# Mutating a minibinder against a Methanofollis Fic-like domain protein

The starting design was a helical minibinder of 93 residues that sat against its target mainly through its second and third helices. The target was the Filamentation induced by cAMP protein Fic-like C-terminal domain-containing protein from Methanofollis, possibly a single domain of it. All structures and outcomes described here were predicted by a model, and none came from experiment.

Target sequence: MYLAEPLTIDAARGATEQVTEQVTEQVRRFLLCLTSGPLGRQEAMHCPGLSHRPTFLYDYLQPAIRAGFAGMTRPDAPTSPTQKYRLTAKGRAVIAAEGEK

Starting design: SEEEEAEKAKEKLKKALLKLKKEKGNLTEEEIKYYEEEIDRLFARFAEKIAKLKSPEEKERYQRIADYYLLFFWGILDGDEDEELEELEAFIQ

A model of the two together, with the target as the first chain:
Amino acid sequence: MYLAEPLTIDAARGATEQVTEQVTEQVRRFLLCLTSGPLGRQEAMHCPGLSHRPTFLYDYLQPAIRAGFAGMTRPDAPTSPTQKYRLTAKGRAVIAAEGEK
Amino acid sequence: SEEEEAEKAKEKLKKALLKLKKEKGNLTEEEIKYYEEEIDRLFARFAEKIAKLKSPEEKERYQRIADYYLLFFWGILDGDEDEELEELEAFIQ
């Protein structure tokens, strides 16, 4: 689970190699929400139009973090109410590639 | 054993979550913050113990429990009192 594994520099650098991999429309919508800056959990869930917490967790947040497209700004406090999620370099690259199709 | 340590961490987190849910309406903002910080440490402890499990099947089982506990925590923080939160509470008990 994303709560146990903070992002590293290696994970961020590996993102360009995974840019050619698939990204779901759900994850893409979530990543686009992060382009304006880090979002807290509620904003991150509501921006792509969600109100169902399990859907957000399993279909949006976990896939984005697992793929290295998003990360926590405070990995030392993984469940903090002030936690925010940010776009990684890999996430920015995959959005740019998808926008040019 | 690693399984006993993971179970112990799970139980501590469960108790803290259930206590927060029952008491939140009577707590000050500062008291709620204290619970949130304690629960964050317990989640981190649980994740640490899950990572030490040798069985992939047990790792996945405990990881799924951790996901449900997180969803329960978010529901408490959001102030929801719906069937979804009650179903989560029944699961974690």
């Amino acid at each position: 689970m994303y709560l146990a594994e903070p992002l590293t520099i290696d994970a961020a650098r590996g993102a360009t190699e995974q840019v050619t991999e698939q990204v779901t429309e759900q994850v893409r919508r979530f990543l686009l929400c992060l382009t304006s800056g880090p979002l807290g959990r509620q904003e991150a869930m509501h921006c792509p139009g969600l109100s169902h917490r399990p859907t957000f967790l399993y279909d949006y947040l976990q896939p984005a973090i697992r793929a290295g497209f998003a990360g926590m700004t405070r990995p030392d406090a993984p469940t903090s109410p002030t936690q925010k999620y940010r776009l990684t370099a890999k996430g920015r690259a995959v959005i740019a590639a998808e926008g040019e199709k | 054993s690693e399984e006993e340590e993971a179970e112990k961490a799970k139980e501590k987190l469960k108790k803290a979550l259930l206590k927060l849910k029952k008491e939140k309406g009577n707590l000050t903002e500062e008291e709620i913050k204290y619970y949130e910080e304690e629960i964050d440490r317990l989640f981190a402890r649980f994740a640490e113990k899950i990572a030490k499990l040798k069985s992939p099947e047990e790792k996945e089982r405990y990881q799924r429990i951790a996901d449900y506990y997180l969803l329960f925590f978010w529901g408490i923080l959001d102030g929801d009192e719906d069937e979804e939160l009650e179903e989560l509470e029944a699961f974690i008990q």

Binder helix 2 followed a target loop running from D76 to P81. Binder D40 lay against target A77 and hydrogen-bonded to the backbone and side chain of target T79. The binder's F43, L70 and F73 gathered around that threonine, while its E36 and L77 met target P81.

Helix 3 also covered a helical part of the target. Binder L71 rested on target R53, P54 and L57, and binder W74 on target R41, R53, F56 and L57. Binder D78 formed salt bridges with both arginines, and binder D80 with target R53. Binder D67 touched target Y58 and hydrogen-bonded to target Q62.

Each round applied mutations to the baseline, meaning the best binder design up to that point.

## Round 1: A44→N

The helix 2 mutation A44→N was predicted to boost binding. Alanine had made no lasting contact, whereas asparagine hydrogen-bonded to the backbone of target D76 and lay against target P78. A short amide suits exposed loop backbone, which probably explains the gain. N44 was carried forward.

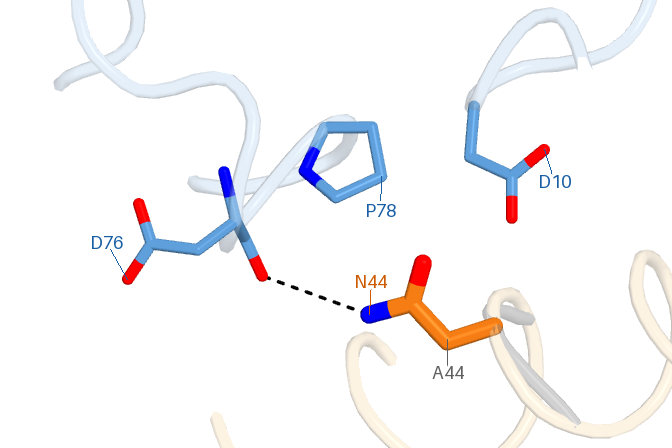
A44→N, with the old binder overlaid on the new pose, the old side chain gray, the new one orange, and target D10, D76 and P78 blue. Here and below, any dashes link polar atoms that lie close in one sampled model; a bond that most other predictions lack is treated as absent in the text.

## Round 2: D40→N and Y68→D

Together, D40→N in helix 2 and Y68→D in helix 3 were predicted to diminish binding greatly, and both were dropped. N40 kept the aspartate's contacts with target A77 and T79, and position 68 only grazed target Y58 before and after. The pose shifted, but these local contacts did not show why.

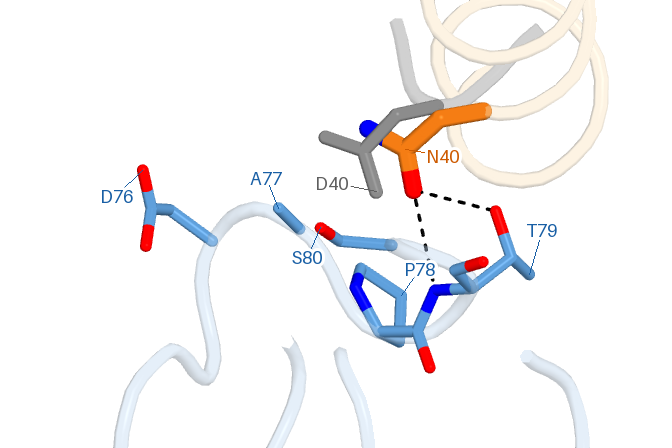
D40→N beside the target loop from D76 to S80.

## Round 3: L27→A and F43→Y

A boost in binding was predicted for L27→A with F43→Y, and both joined the baseline. Binder loop position 27 had no stable target contact in either form. In helix 2, Y43 retained the phenylalanine's contact with target T79 and also reached target P78. Aromatic rings sit well against proline, making the tyrosine a plausible contributor, though neither mutation was tested alone.

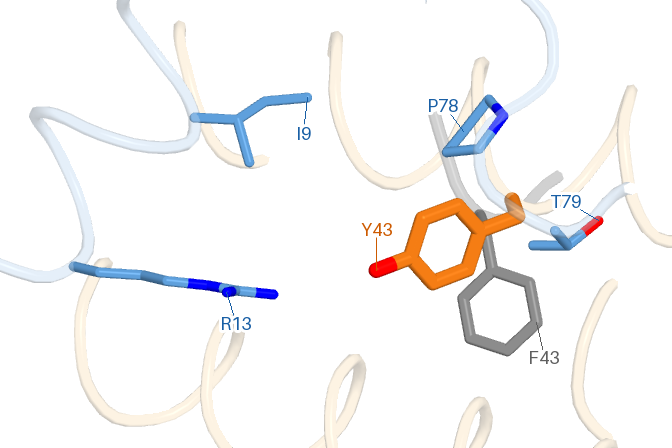
F43→Y with target I9, R13, P78 and T79.

## Round 4: D40→N

On its own, D40→N left predicted binding about the same, so D40 stayed. The amide preserved the contact with target A77 and the hydrogen bonds to target T79, and added a bond to the backbone of target D76. Hydrogen bonding therefore seemed to matter more here than charge. The loss in round 2 more likely came from Y68→D or from the combination.

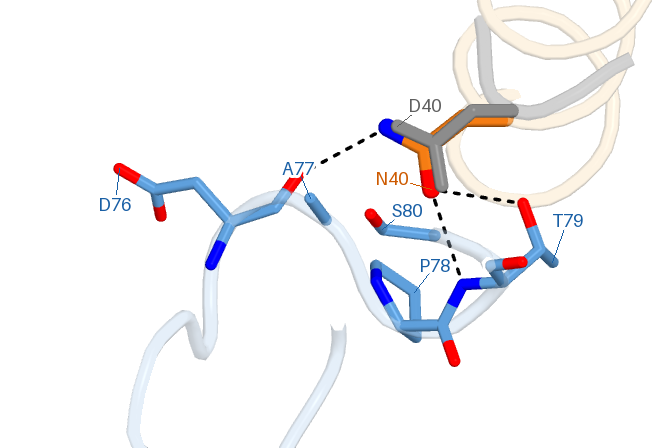
D40→N with target D76, A77, P78, T79 and S80.

## Round 5: D40→N and G75→A

Pairing D40→N with G75→A made no appreciable difference to predicted binding, and the baseline stood. N40 held the usual loop contacts. The new methyl group in helix 3 met target R53, which the glycine had only brushed, and binder E84 also came against that arginine. The added contact brought no evident benefit.

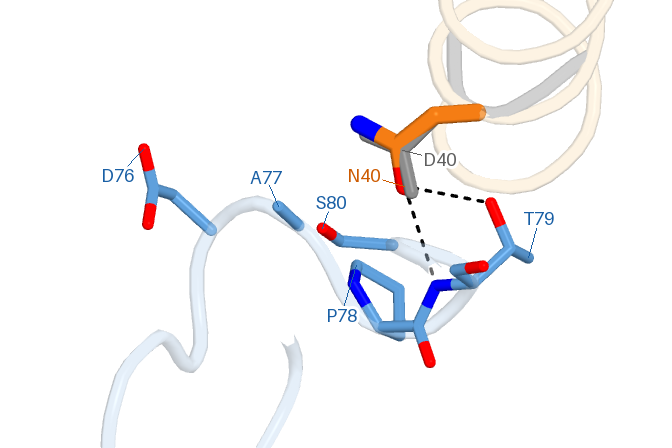
D40→N near target A77, T79 and their loop neighbours.

## Round 6: N44→H and L71→K

N44→H and L71→K were predicted to diminish binding severely and were discarded. The complex could not be placed reliably, so the new contacts were unknown. Previously, binder N44 had bonded to target D76, and binder L71 had nestled among target R53, P54, L57 and Y58. Burying a lysine beside an arginine would probably be costly, but histidine could also have disrupted the loop contact.

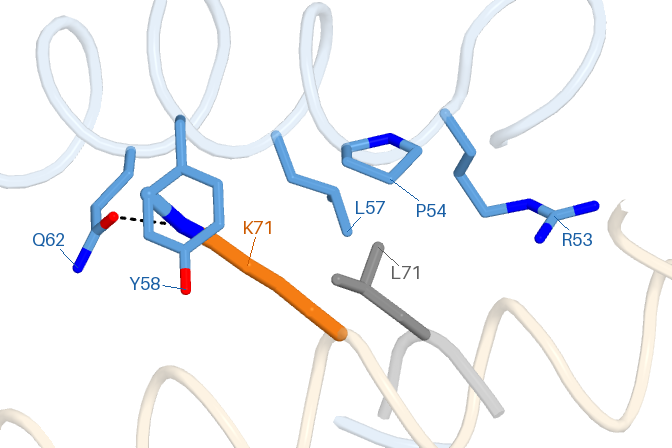
L71→K with target R53, P54, L57, Y58 and Q62.

## Round 7: K59→Q and Y68→K

In helix 3, K59→Q with Y68→K was predicted to boost binding, and the pair became part of the baseline. The contacts offered little explanation. Position 59 had no persistent partner, K68 only skimmed target Y58 where the tyrosine had by now rested against it, and binder D78 lost some close contact with target R53. Given the aspartate in round 2, position 68 might prefer positive to negative charge, but neither round isolated it.

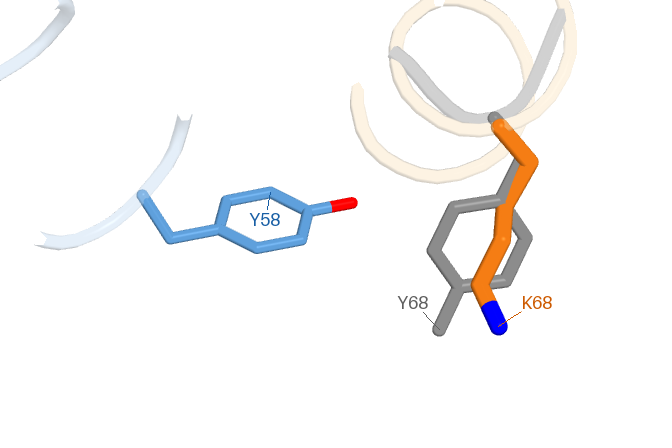
Y68→K next to target Y58.

## Round 8: D40→N

Applied to the updated baseline, D40→N was predicted to leave binding essentially unchanged and was not kept. Asparagine again touched target A77 and hydrogen-bonded to target T79. The two side chains have similar shapes and both accept hydrogen bonds, which likely made them interchangeable.

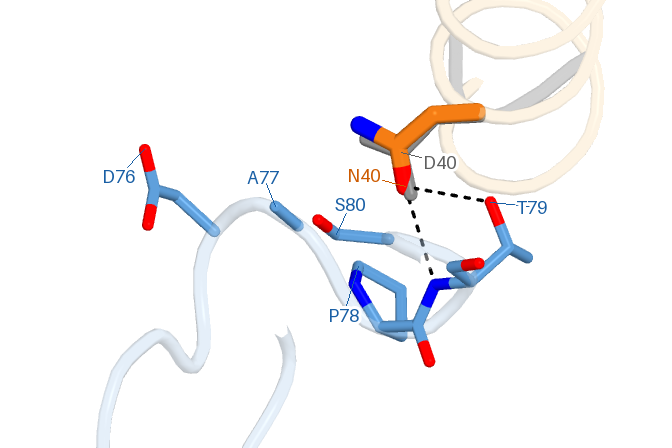
D40→N alongside target residues D76 through S80.

## Round 9: E36→Q

E36→Q, in helix 2, was predicted to diminish binding sharply, so the glutamate remained. Glutamine still lay against target P81, but binder L77 lost its contact with that proline. Since the mutation removed a charge with little change in size, the carboxylate may have helped hold this end of the interface in position.

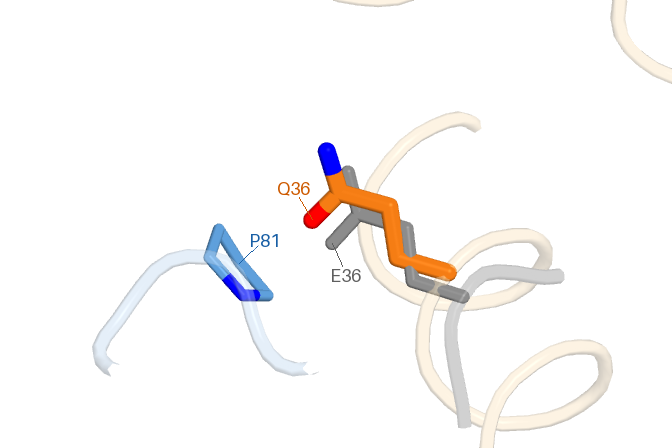
E36→Q beside target P81.

## Round 10: L13→A

Predicted binding was greatly diminished by L13→A in helix 1, and the mutation was rejected. Neither residue had a steady contact with the target. Elsewhere, binder D40 gained closer contact with target T79, while binder L77 again let go of target P81. The leucine may have supported the binder's fold, with its removal disturbing the interface indirectly.

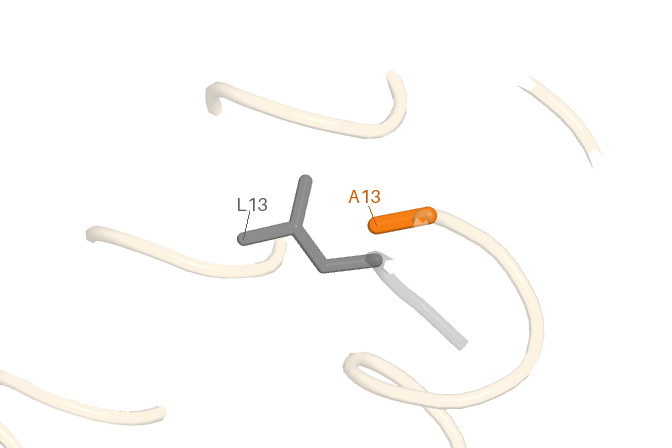
L13→A, with the old binder overlaid on the new pose and no target residue near enough to draw.

## Round 11: D40→N and E87→F

With D40→N and E87→F, predicted binding held level, and neither was adopted. N40 reproduced the contacts with target A77 and T79. Position 87, in helix 4, did not engage the target as glutamate or phenylalanine, so the aromatic ring apparently had nothing to add.

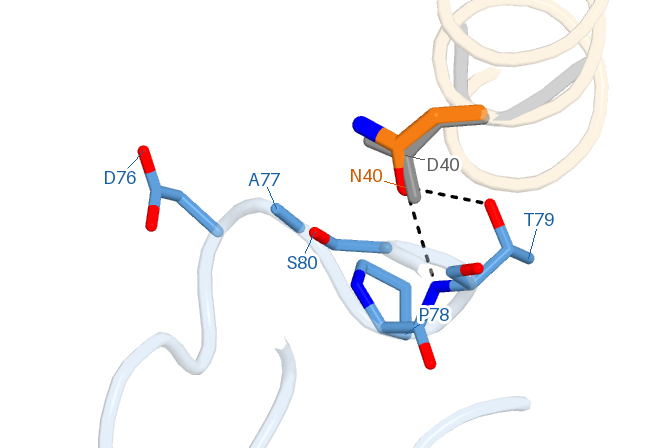
D40→N against the target segment from D76 to S80.

## Round 12: K14→L and E36→Q

Combining K14→L with E36→Q was predicted to diminish binding substantially, leaving the baseline as it was. Position 14 in helix 1 made no lasting target contact, and Q36 still met target P81. Binder D40 gained contact with target S80, including a hydrogen bond, and the backbone of binder D80 bonded to target R53. However, binder N44 parted from target P78 and binder L77 from target P81. Round 9 suggested that E36→Q was enough to account for the loss.

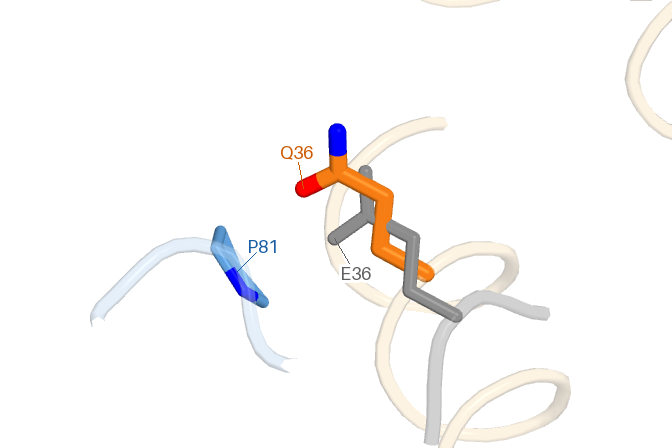
E36→Q shown with target P81.

## Round 13: E84→A

The helix 4 mutation E84→A was predicted to be roughly neutral for binding and was not carried forward. Glutamate had formed a salt bridge with target R53 and touched target P54, and alanine did neither. Binder D78 and D80 both gained close contact with target R53, so these neighbouring acids may have compensated.

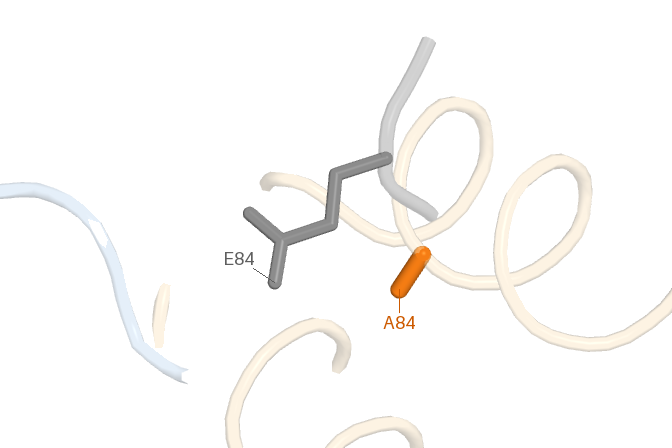
E84→A, with the old binder superposed on the new pose and no target residue within drawing range.

## Round 14: E36→Q and G75→A

Much diminished binding was predicted for E36→Q with G75→A, and both were set aside. Binder A75, D78 and E84 all gained contact with target R53, and the backbone of binder D40 bonded to target T79. Q36 stayed on target P81, but binder L77 lost it, as in the earlier E36→Q designs. Because G75→A had been tolerated in round 5, the glutamine was the likelier cause.

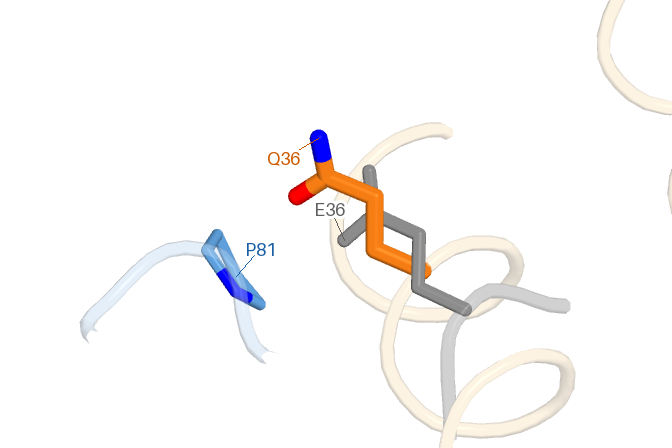
E36→Q and the nearby target P81.

## Round 15: D80→S

D80→S, in the loop after binder helix 3, had little effect on predicted binding, and D80 was retained. Its salt bridge with target R53 gave way to a hydrogen bond from serine. A small polar partner appeared sufficient, perhaps because binder D78 still supplied a negative charge.

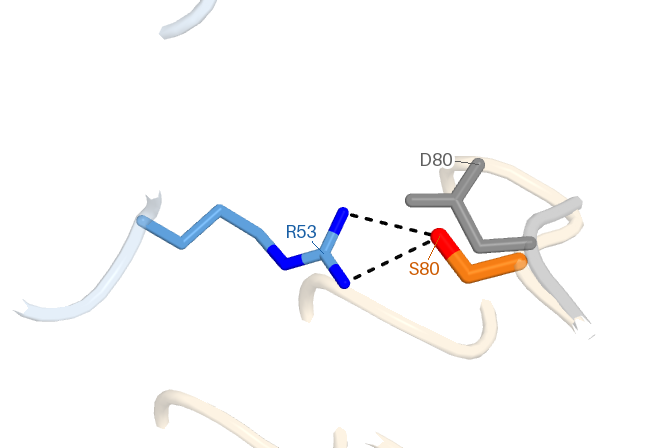
D80→S beside target R53.

## Round 16: E84→Y

E84→Y was predicted to diminish binding and was dropped. Tyrosine kept the contact with target P54 but gave up the salt bridge to target R53. Alanine had lost that bridge without penalty, so the bulky ring was the more probable problem at this edge of the interface.

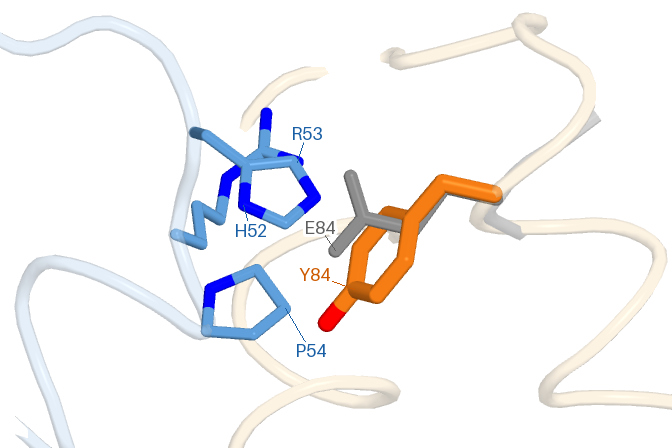
E84→Y with target H52, R53 and P54.

## Round 17: D82→E

Lengthening a binder loop residue through D82→E diminished predicted binding, so the baseline was unchanged. Aspartate had lightly brushed target R53, while glutamate had no stable contact. So small a difference did not clearly explain the result, although the shorter side chain may have suited the loop's shape better.

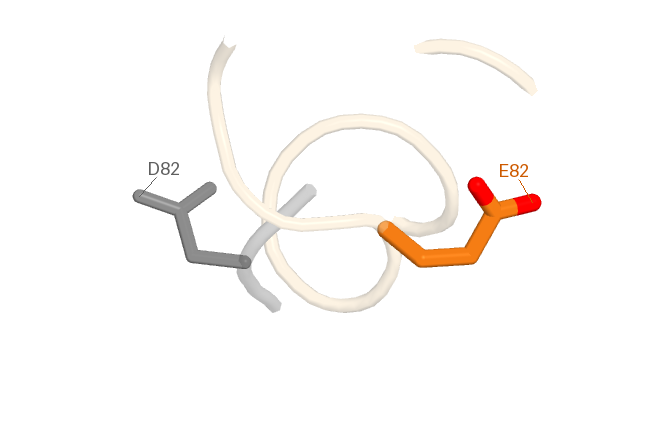
D82→E, with the old binder laid over the new pose and no target residue close enough to show.

## Round 18: K21→L and K49→A

Binding was predicted to stay about the same with K21→L in helix 1 and K49→A in helix 2, and neither was kept. These positions had no sustained target contact before or after, consistent with the lysines contributing little to the interface.

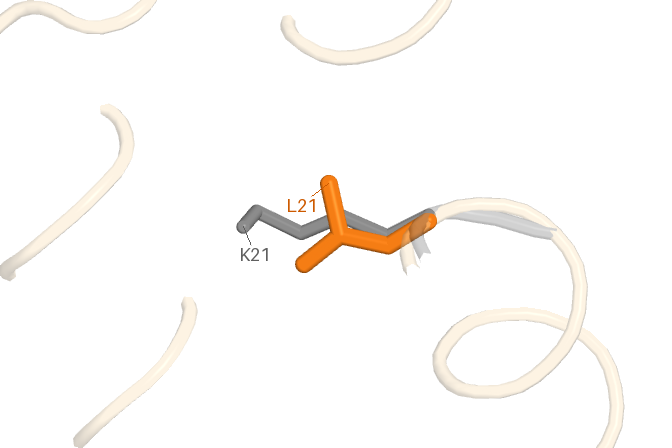
K21→L, with the old binder aligned to the new pose and no target residue near enough to appear.

## Round 19: D67→I

D67→I in helix 3 was predicted to diminish binding heavily and was rejected. Isoleucine kept contact with target Y58 and reached target L7 and L57, but the hydrogen bond to target Q62 disappeared and the pose shifted. That directional polar bond may have set the helix's placement in a way that extra hydrophobic contact could not.

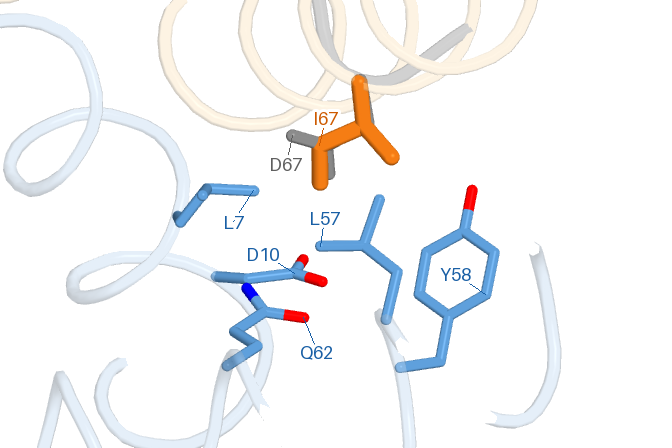
D67→I, with the old binder overlaid on the new pose, among target L7, D10, L57, Y58 and Q62.

## The design with L27→A, F43→Y, A44→N, K59→Q and Y68→K

The best design was the baseline established in round 7. Together, its mutations were predicted to boost binding greatly over the start, and its interface was modelled with confidence.

Final design: SEEEEAEKAKEKLKKALLKLKKEKGNATEEEIKYYEEEIDRLYNRFAEKIAKLKSPEEQERYQRIADKYLLFFWGILDGDEDEELEELEAFIQ

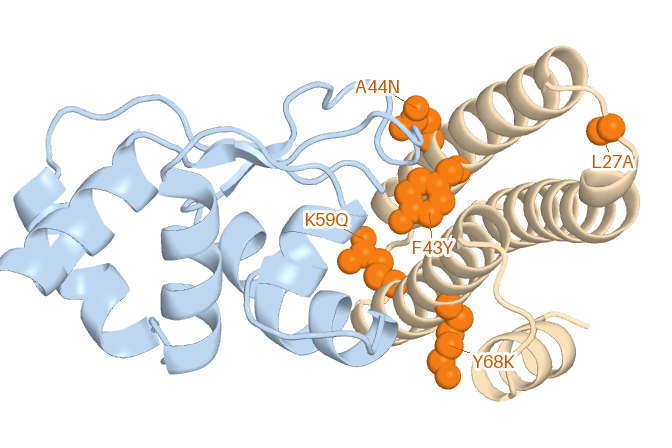
The whole final complex, with the target pale blue, the binder pale orange and side chains that differ from the start as orange spheres.

## What this target wants from a binder

Along the target's D76 to P81 loop, the predictions favored short hydrogen-bonding side chains: aspartate or asparagine at binder position 40, and asparagine at 44. Binder Y43, which arrived with a second mutation, covered target P78 and T79, with binder L70 and F73 also enclosing the threonine. Glutamate was strongly preferred to glutamine at binder position 36. Every design seen to lose the contact between binder L77 and target P81 fared much worse, though that did not prove cause.

On the target's helical patch, the favored designs placed hydrophobic binder L71 and W74 around target L57, with acidic binder D78 between target R41 and R53. None of these was mutated alone, so their roles were inferred from the structures. Binder D67, bonded to target Q62, did far better than isoleucine. The rim was more forgiving, accepting serine at binder position 80 and alanine at 84.

The predictions argued against trimming binder L13, lengthening binder D82 or placing tyrosine at 84. Lysine at 71, histidine at 44 and aspartate at 68 were suspect, but only from paired mutations. Simply adding contact with target R53 brought no predicted boost in binding.